Biochemist: The target is a plasmid stabilization protein from Hyphomicrobiales.

Target sequence: MIYYLLPRAEEDIEQIGDYLAERSPPAAARLVEAFHEKWLRLTHFPHLGIEREDIMPGIQHVVVADYVALYRVTEEGIEIVRVFHGHRHITAGHL

Starting antibody Fv: VH: EVQLQQSGPELVKPGASVKISCKASGYTKKSRAVNWVKQSHGKSLEWIGNIYPYSGKTSYNQKFKGKATLTVDKSSTTAYMELRSLTSEDSAVYYCTRRGPGVYFIPYWGQGTTLTVSS VL: DIVMTQSHKFMSTSVGDRVSITCKASQDIRGLLAWYQQKPGQSPKLLIYSAFMRQTGVPDRFTGSGSGTDFTFTISSVQAEDLAVYYCQQREDDPLTFGGGTKLEIK

The two are predicted to dock like this:
Amino acid sequence: MIYYLLPRAEEDIEQIGDYLAERSPPAAARLVEAFHEKWLRLTHFPHLGIEREDIMPGIQHVVVADYVALYRVTEEGIEIVRVFHGHRHITAGHL
Amino acid sequence: EVQLQQSGPELVKPGASVKISCKASGYTKKSRAVNWVKQSHGKSLEWIGNIYPYSGKTSYNQKFKGKATLTVDKSSTTAYMELRSLTSEDSAVYYCTRRGPGVYFIPYWGQGTTLTVSS
Amino acid sequence: DIVMTQSHKFMSTSVGDRVSITCKASQDIRGLLAWYQQKPGQSPKLLIYSAFMRQTGVPDRFTGSGSGTDFTFTISSVQAEDLAVYYCQQREDDPLTFGGGTKLEIK
């Protein structure tokens, strides 16, 4: 099983990393590595996340530091849909 | 394609100052820091510091505080490193660099600027 | 500062051989390590980041492994064009620091 990021998820992570790097390049590097480690773990444990049927059928989430990553399990693998700050209220329109 | 173009080689006398330029082309994330790295002949690479082009914010390796000054031009398209009070120990190749998608690696390197400090 | 140590300054090999270059960090850097190749007269070229991830366009004969303090860079079948100096570099903390380099030579 593989993982891949939708373009919006890639943009989310880039924005998070760029913001944090201006304050602390080491902290930004550690965060981005933690995301990649989580994605890899999902390829071994696809249903590790919490189901988020309230947002959309088939959506699950996992937590990385202060962030929530939305993903789903597809025939192709683990699809990372979006990454948000963990205090944000998430709705289907955000997808 | 991202390219970092540095100013040409410099031959200078001890005690002088030099200003090396770095201009980026083909990149879309213009807010990302410009880093500077020193490579002395036969020695490893040393990080000097970085500058954020839009804010002008700088961070320096303690080893190079007082030696190097990092600036950007008003348009934020050209970064500069000034080295002052030059000695023979400052003779090296100097690189400007920029990060790519991840903040922990350096895929983009300038061609290098050779500085020779001789009496 | 985190000291990066490459214990072998020179290594001799033959085309087709498997070669491994080591790098040790003075403290835990997790997986925040990169490997660079530098050919004479050229700028360093990023090959491996995050200890094991190949940069785009890098051949699969180049691999990296390790975490914490002990890291290894391996060329599975050396080619003539692989003759270079190889550097490790950490991103765990500022200042960024590099290993002393390992020069790979062909017999």
């Amino acid at each position: 099983m593989i993982y891949y990021l939708l373009p919006r998820a890639e943009e989310d992570i880039e924005q998070i990393g760029d913001y944090l790097a201006e304050r602390s390049p080491p902290a930004a590097a550690r965060l981005v590595e933690a995301f990649h480690e989580k994605w890899l773990r999902l390829t071994h444990f696809p249903h590790l996340g919490i189901e988020r049927e309230d947002i959309m059928p088939g959506i699950q989430h996992v937590v990385v530091a202060d962030y929530v990553a939305l993903y789903r399990v597809t025939e192709e693998g683990i699809e990372i849909v979006r990454v948000f700050h963990g205090h944000r209220h998430i709705t289907a329109g955000h997808l | 394609e991202v390219q970092l173009q540095q100013s040409g080689p410099e031959l200078v006398k001890p005690g002088a100052s030099v200003k090396i330029s770095c201009k980026a082309s083909g990149y879309t994330k213009k807010s990302r820091a410009v880093n500077w790295v020193k490579q002395s002949h036969g020695k490893s690479l040393e990080w000097i510091g970085n500058i954020y082009p839009y804010s002008g914010k700088t961070s320096y390796n303690q080893k190079f505080k007082g030696k190097a000054t990092l600036t950007v031009d008003k348009s934020s398209t050209t970064a500069y490193m000034e080295l002052r009070s030059l000695t023979s120990e400052d003779s090296a190749v100097y690189y400007c660099t920029r990060r790519g998608p991840g903040v922990y690696f350096i895929p983009y390197w300038g061609q290098g600027t050779t500085l020779t400090v001789s009496s | 500062d985190i000291v990066m140590t490459q214990s072998h300054k020179f290594m001799s090999t033959s085309v087709g051989d498997r070669v491994s270059i080591t790098c040790k960090a003075s403290q835990d850097i997790r997986g925040l390590l990169a490997w660079y190749q530098q050919k004479p007269g050229q700028s360093p070229k990023l090959l491996i980041y995050s200890a094991f991830m190949r940069q785009t366009g890098v051949p699969d004969r180049f691999t990296g492994s390790g975490s914490g303090t002990d890291f290894t860079f391996t060329i599975s079948s050396v080619q003539a064009e692989d003759l270079a100096v190889y550097y490790c570099q950490q991103r765990e903390d500022d200042p960024l620091t590099f290993g002393g380099g390992t020069k790979l030579e062909i017999k």

Structural biologist: All structures and binding outcomes here are computed predictions, not measurements.

Biochemist: Give a verdict on the first trial, H:Y52F with H:V103G: tighter, looser, or the same binding?

Structural biologist: Much looser, by prediction. H: and L: mark the antibody's heavy and light chains, each numbered sequentially, and unprefixed residues are the target's. H:Y52, in CDR-H2, rests against A21 and E22 and hydrogen-bonds to the A21 backbone, while H:V103, in CDR-H3, has no consistent contact. The variant cannot be placed reliably. Phenylalanine lacks the hydroxyl for that bond, but glycine could also loosen its loop, so either might be responsible. The starting design remains the parent sequence, our best so far.

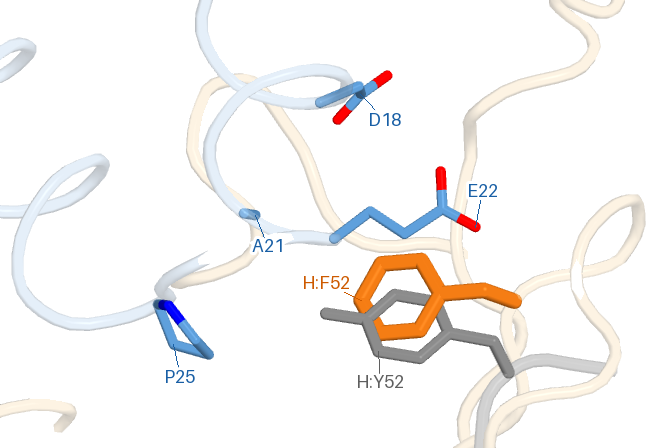
H:Y52F near D18, A21, E22 and P25, with the old side chain gray, the new one orange and target residues blue. Throughout, dashed lines are the polar contacts of just the one model drawn; the discussion ignores those that don't recur across predictions.

Biochemist: Up, down, or flat: how does L:E92D affect binding?

Structural biologist: Down, in the prediction. L:E92, in CDR-L3, forms a salt bridge and a backbone hydrogen bond with the target's R30. Aspartate keeps the charge but is one carbon shorter, so it may reach less well. That is only an inference, because the variant's position is uncertain. The glutamate stays.

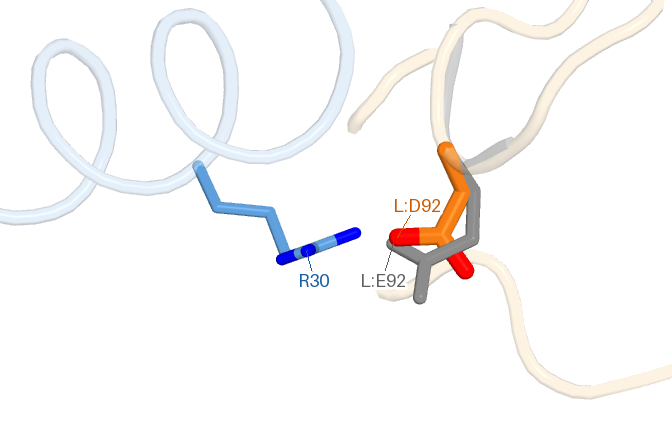
L:E92D beside the target's R30, with the variant laid onto the earlier design's pose.

Biochemist: Does H:Y52N with L:L32I change the association with the target?

Structural biologist: Yes, it is predicted to weaken. L:L32, in CDR-L1, lies against A29, R30 and E33, and isoleucine, branching nearer the backbone, may fit there less well. Asparagine gives up the ring that covers A21 and E22. With no trustworthy pose and simultaneous substitutions, I cannot divide the blame. Neither is kept.

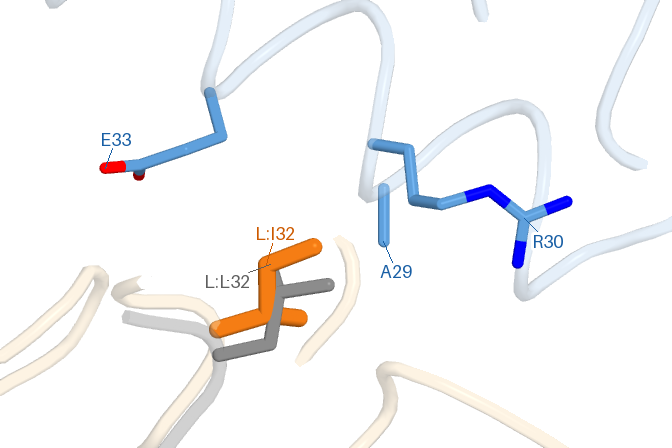
L:L32I beside A29, R30 and E33 of the target.

Biochemist: Categorise H:S31N: affinity-enhancing, affinity-reducing, or affinity-neutral.

Structural biologist: Affinity-neutral, as modelled. H:S31, in CDR-H1, makes no lasting contact, whereas the longer asparagine hydrogen-bonds to E22. Elsewhere, H:K29 loses its salt bridge with E14 and L:R91 its contact with P25. The gain and losses may cancel, and the parent sequence is unchanged.

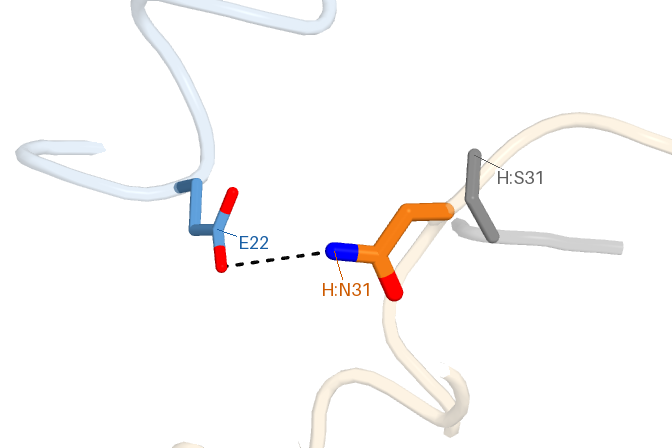
H:S31N beside the target's E22.

Biochemist: What's the verdict on H:Y52K?

Structural biologist: Strongly unfavourable, with much weaker predicted binding. The tyrosine's contacts with A21 and E22 give way to no dependable arrangement at all. A lysine near the acidic E22 looks attractive on paper, but this lone substitution suggests that a flexible, charged chain cannot stand in for a broad ring here. We keep the tyrosine.

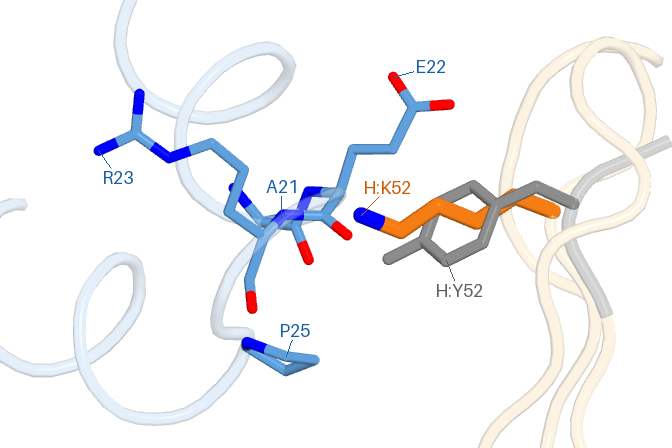
H:Y52K near A21, E22, R23 and P25, with the variant laid onto the earlier design's pose.

Biochemist: Is binding tighter, looser, or the same with H:G102L?

Structural biologist: Tighter, the prediction says. The glycine in CDR-H3 has no regular partner, while leucine settles against E10, I13 and E14. It probably buries a greasy patch formed by I13 and the carbon stems of the glutamates. Other contacts shift too: H:P101 meets E14, H:K29 adds a salt bridge to D18, and L:F52 reaches L40, although L:R91 leaves P25. This becomes the parent sequence.

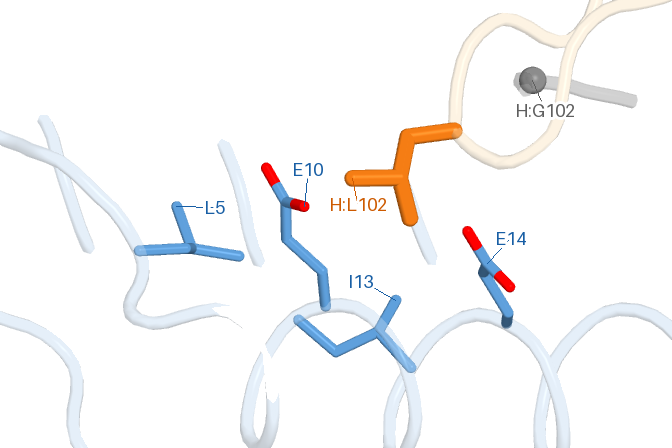
H:G102L among the target's L5, E10, I13 and E14.

Biochemist: Up, down, or flat for H:P101T with L:L32V?

Structural biologist: Predicted binding is sharply down. In the parent sequence, H:P101 touches E14 and L:L32 covers A29, R30 and E33, but the variant finds no convincing placement. Valine is shorter than leucine and, like isoleucine, branches close to the backbone, which may spoil that fit. Threonine could also alter the shape of CDR-H3. The effects cannot be separated, and both substitutions are dropped.

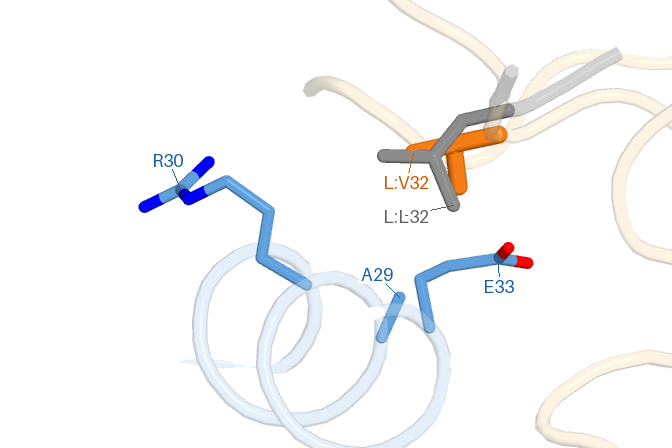
L:L32V next to the target's A29, R30 and E33.

Biochemist: Does H:K57R alter the association?

Structural biologist: No, it is expected to be about the same. The lysine in CDR-H2 hydrogen-bonds to the backbone of E22, and arginine does likewise. Either long hydrogen-bond donor seems to serve, so the lysine stays.

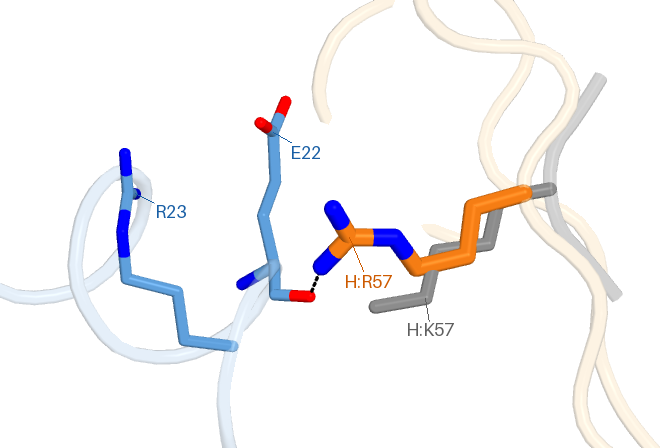
H:K57R near the target's E22 and R23.

Biochemist: How would you categorise H:Y52W with L:E92Y?

Structural biologist: Affinity-enhancing, by prediction. Tryptophan gives up the tyrosine's hydrogen bond to A21 but lays its larger ring against A21 and E22. L:Y92 keeps the backbone hydrogen bond to the target's R30 and trades the salt bridge for close packing against it. L:R91 regains P25, and a like-charge encounter between L:R30 and the target's R30 disappears.

Neither substitution can take the credit alone. Still, the result shows that the lost hydrogen bond and salt bridge are dispensable in this combination, perhaps because broad rings compensate. Both enter the parent sequence.

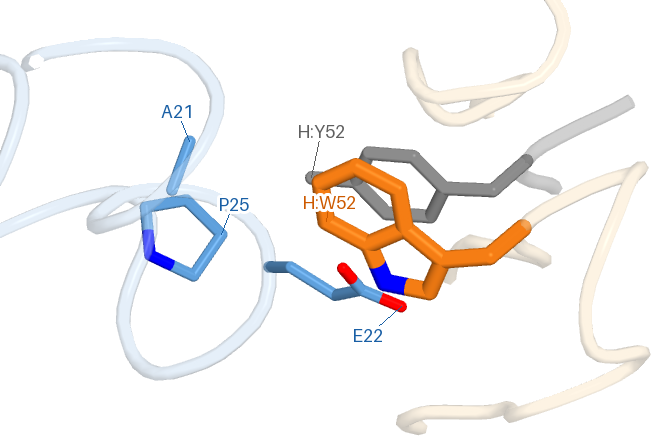
H:Y52W beside the target's A21, E22 and P25.

Biochemist: What's the verdict on H:R32H with H:R99Y?

Structural biologist: Unfavourable, with weaker modelled binding. H:R32, in CDR-H1, forms salt bridges with E14 and D18, and H:R99, in CDR-H3, with D18. Histidine manages a hydrogen bond and packing with D18, while tyrosine rests against P25. New hydrogen bonds link H:S55 to E22 and H:Y104 to D18, and H:P101 leaves E14. I infer that these largely neutral contacts cannot make up for removing positive charge from an acidic surface, though I cannot say which arginine matters more. Both are retained.

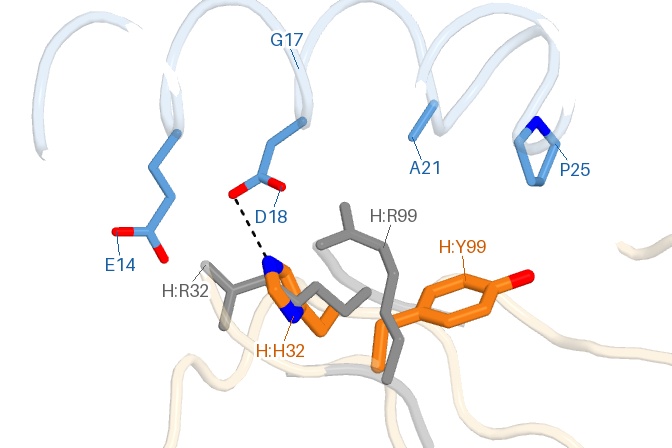
H:R32H and H:R99Y near E14, G17, D18, A21 and P25.

Biochemist: Tighter, looser, or the same with L:R30V and L:Y92N?

Structural biologist: Looser, as computed. L:R30, in CDR-L1, now hydrogen-bonds to the backbone of the target's R30, whereas valine only grazes E37. L:N92 preserves the backbone hydrogen bond to R30 but loses the ring's packing. Like the earlier aspartate, it may be too short, although the valine could equally explain the decline. The parent sequence stands.

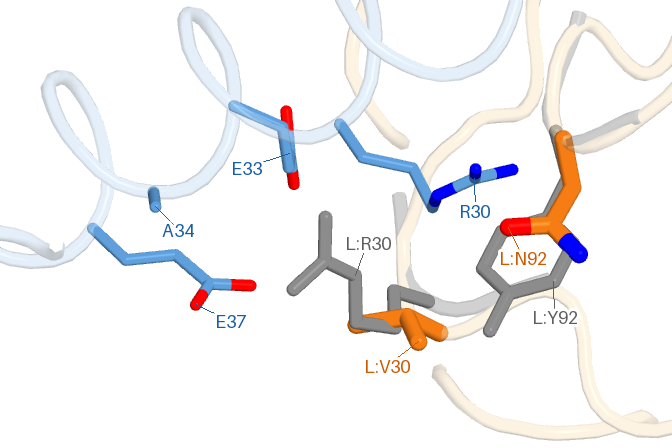
L:Y92N and L:R30V near the target's R30, E33, A34 and E37.

Biochemist: Does H:P101R send binding up, down, or leave it flat?

Structural biologist: Up, according to the prediction. Proline simply lies against E14. Arginine maintains that packing and adds salt bridges to E10 and E14, so its length and charge appear well matched to this acidic helix. Evidently the loop does not require proline here. The substitution joins the parent sequence.

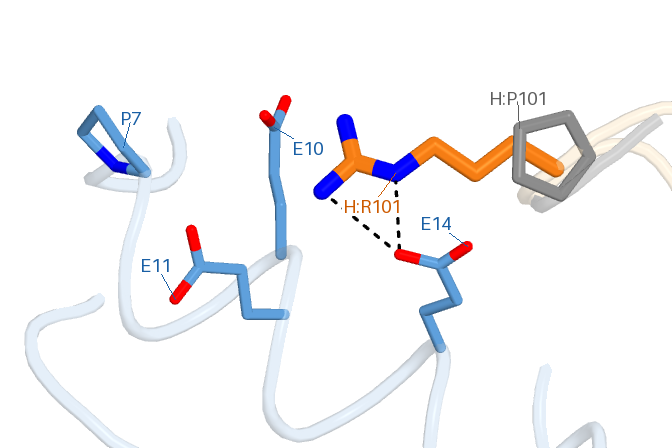
H:P101R near the target's P7, E10, E11 and E14.

Biochemist: Does H:K29R affect the association?

Structural biologist: No, it is predicted to be essentially unaffected. The lysine in CDR-H1 forms salt bridges with E14 and D18, while the arginine holds no stable contact. The contacts alone do not explain why that costs so little, though neighbouring arginines may already satisfy those acids. The lysine stays.

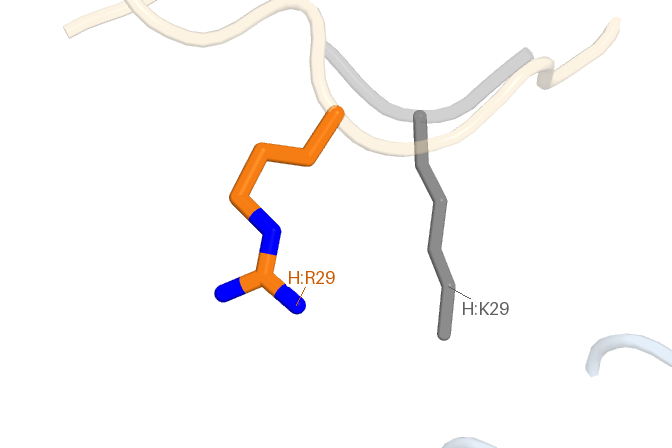
H:K29R, with the old binder laid onto the new pose and no target residue close enough to be drawn.

Biochemist: Which category does H:Y104L fall into?

Structural biologist: Affinity-reducing, as modelled. This CDR-H3 tyrosine spans G17, A28, A29 and V32 and hydrogen-bonds to the G17 backbone. Leucine retains A28, A29 and V32 but loses G17 entirely, and L:R30 loses a salt bridge with E37. The small glycine and alanines probably leave room that a long ring with a polar tip fills better. The tyrosine is kept.

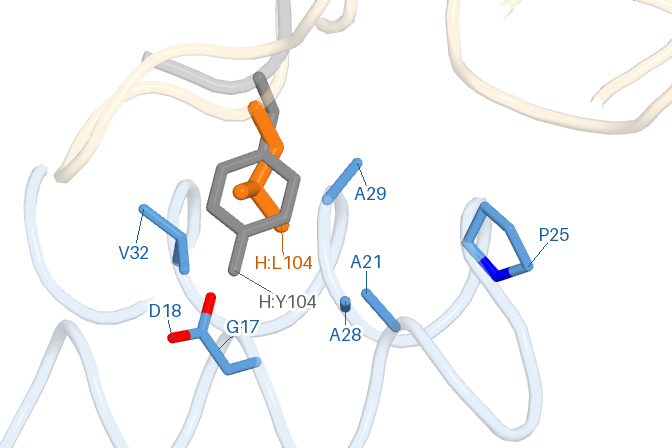
H:Y104L among G17, D18, A21, P25, A28, A29 and V32.

Biochemist: What's the verdict on H:K29R together with H:K30R?

Structural biologist: Neutral, with predicted binding about unchanged. This time H:R29 lies against E14 and forms a salt bridge with it, but lacks the lysine's link to D18. Neither lysine nor arginine at H:30 engages the target consistently. These swaps conserve charge and seem to matter little, so neither is adopted.

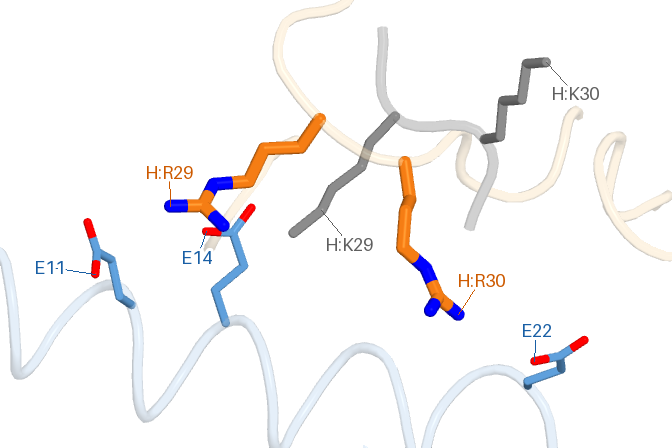
H:K29R and H:K30R near E11, E14 and E22, with the old binder laid onto the new pose.

Biochemist: Which design is best overall?

Structural biologist: The one carrying H:Y52W, H:P101R, H:G102L and L:E92Y. It is predicted to bind far better than the starting design, and its interface is modelled with confidence.

Final sequence: VH: EVQLQQSGPELVKPGASVKISCKASGYTKKSRAVNWVKQSHGKSLEWIGNIWPYSGKTSYNQKFKGKATLTVDKSSTTAYMELRSLTSEDSAVYYCTRRGRLVYFIPYWGQGTTLTVSS VL: DIVMTQSHKFMSTSVGDRVSITCKASQDIRGLLAWYQQKPGQSPKLLIYSAFMRQTGVPDRFTGSGSGTDFTFTISSVQAEDLAVYYCQQRYDDPLTFGGGTKLEIK

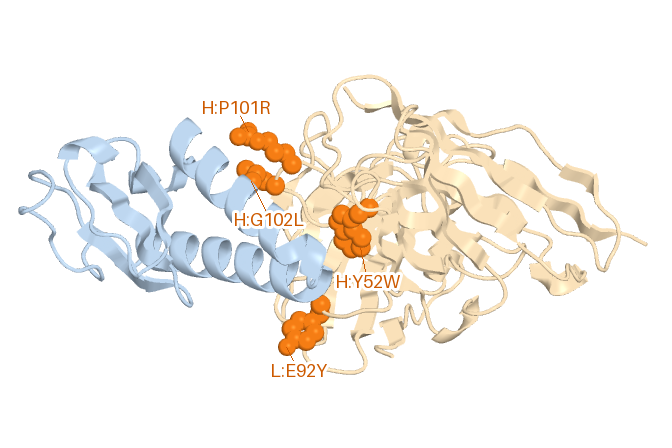
The whole final complex, with the target pale blue, the binder pale orange and side chains that differ from the start as orange spheres.

Biochemist: So what does this target want from a binder?

Structural biologist: The predictions favor positive charge facing E10, E14 and D18, supplied by arginines at H:32, H:99 and H:101, with H:K29 apparently less critical. They favor leucine at H:102 against I13 and tyrosine at H:104 reaching from G17 to V32. They also favor a large ring at H:52, where the final tryptophan covers E22 and P25, and either lysine or arginine at H:57 for the E22 backbone.

On the light chain, the favored design has leucine at L:32 against A29, R30 and E33, tyrosine at L:92 against the target's R30, and arginine at L:30 reaching E37. L:R91 and L:D94 meet the target around P26, L:S50 hydrogen-bonds to E33 and L:F52 touches L40, though those positions are untested.

The predictions argue against lysine at H:52, aspartate at L:92 and leucine at H:104. On evidence from paired substitutions only, they also discourage removing H:R32 and H:R99 together, putting isoleucine or valine at L:32, and shortening L:R30 and L:Y92 together. Overall, they favor long, basic side chains at the acidic patch and well-fitted bulky ones on the neighbouring helical surface.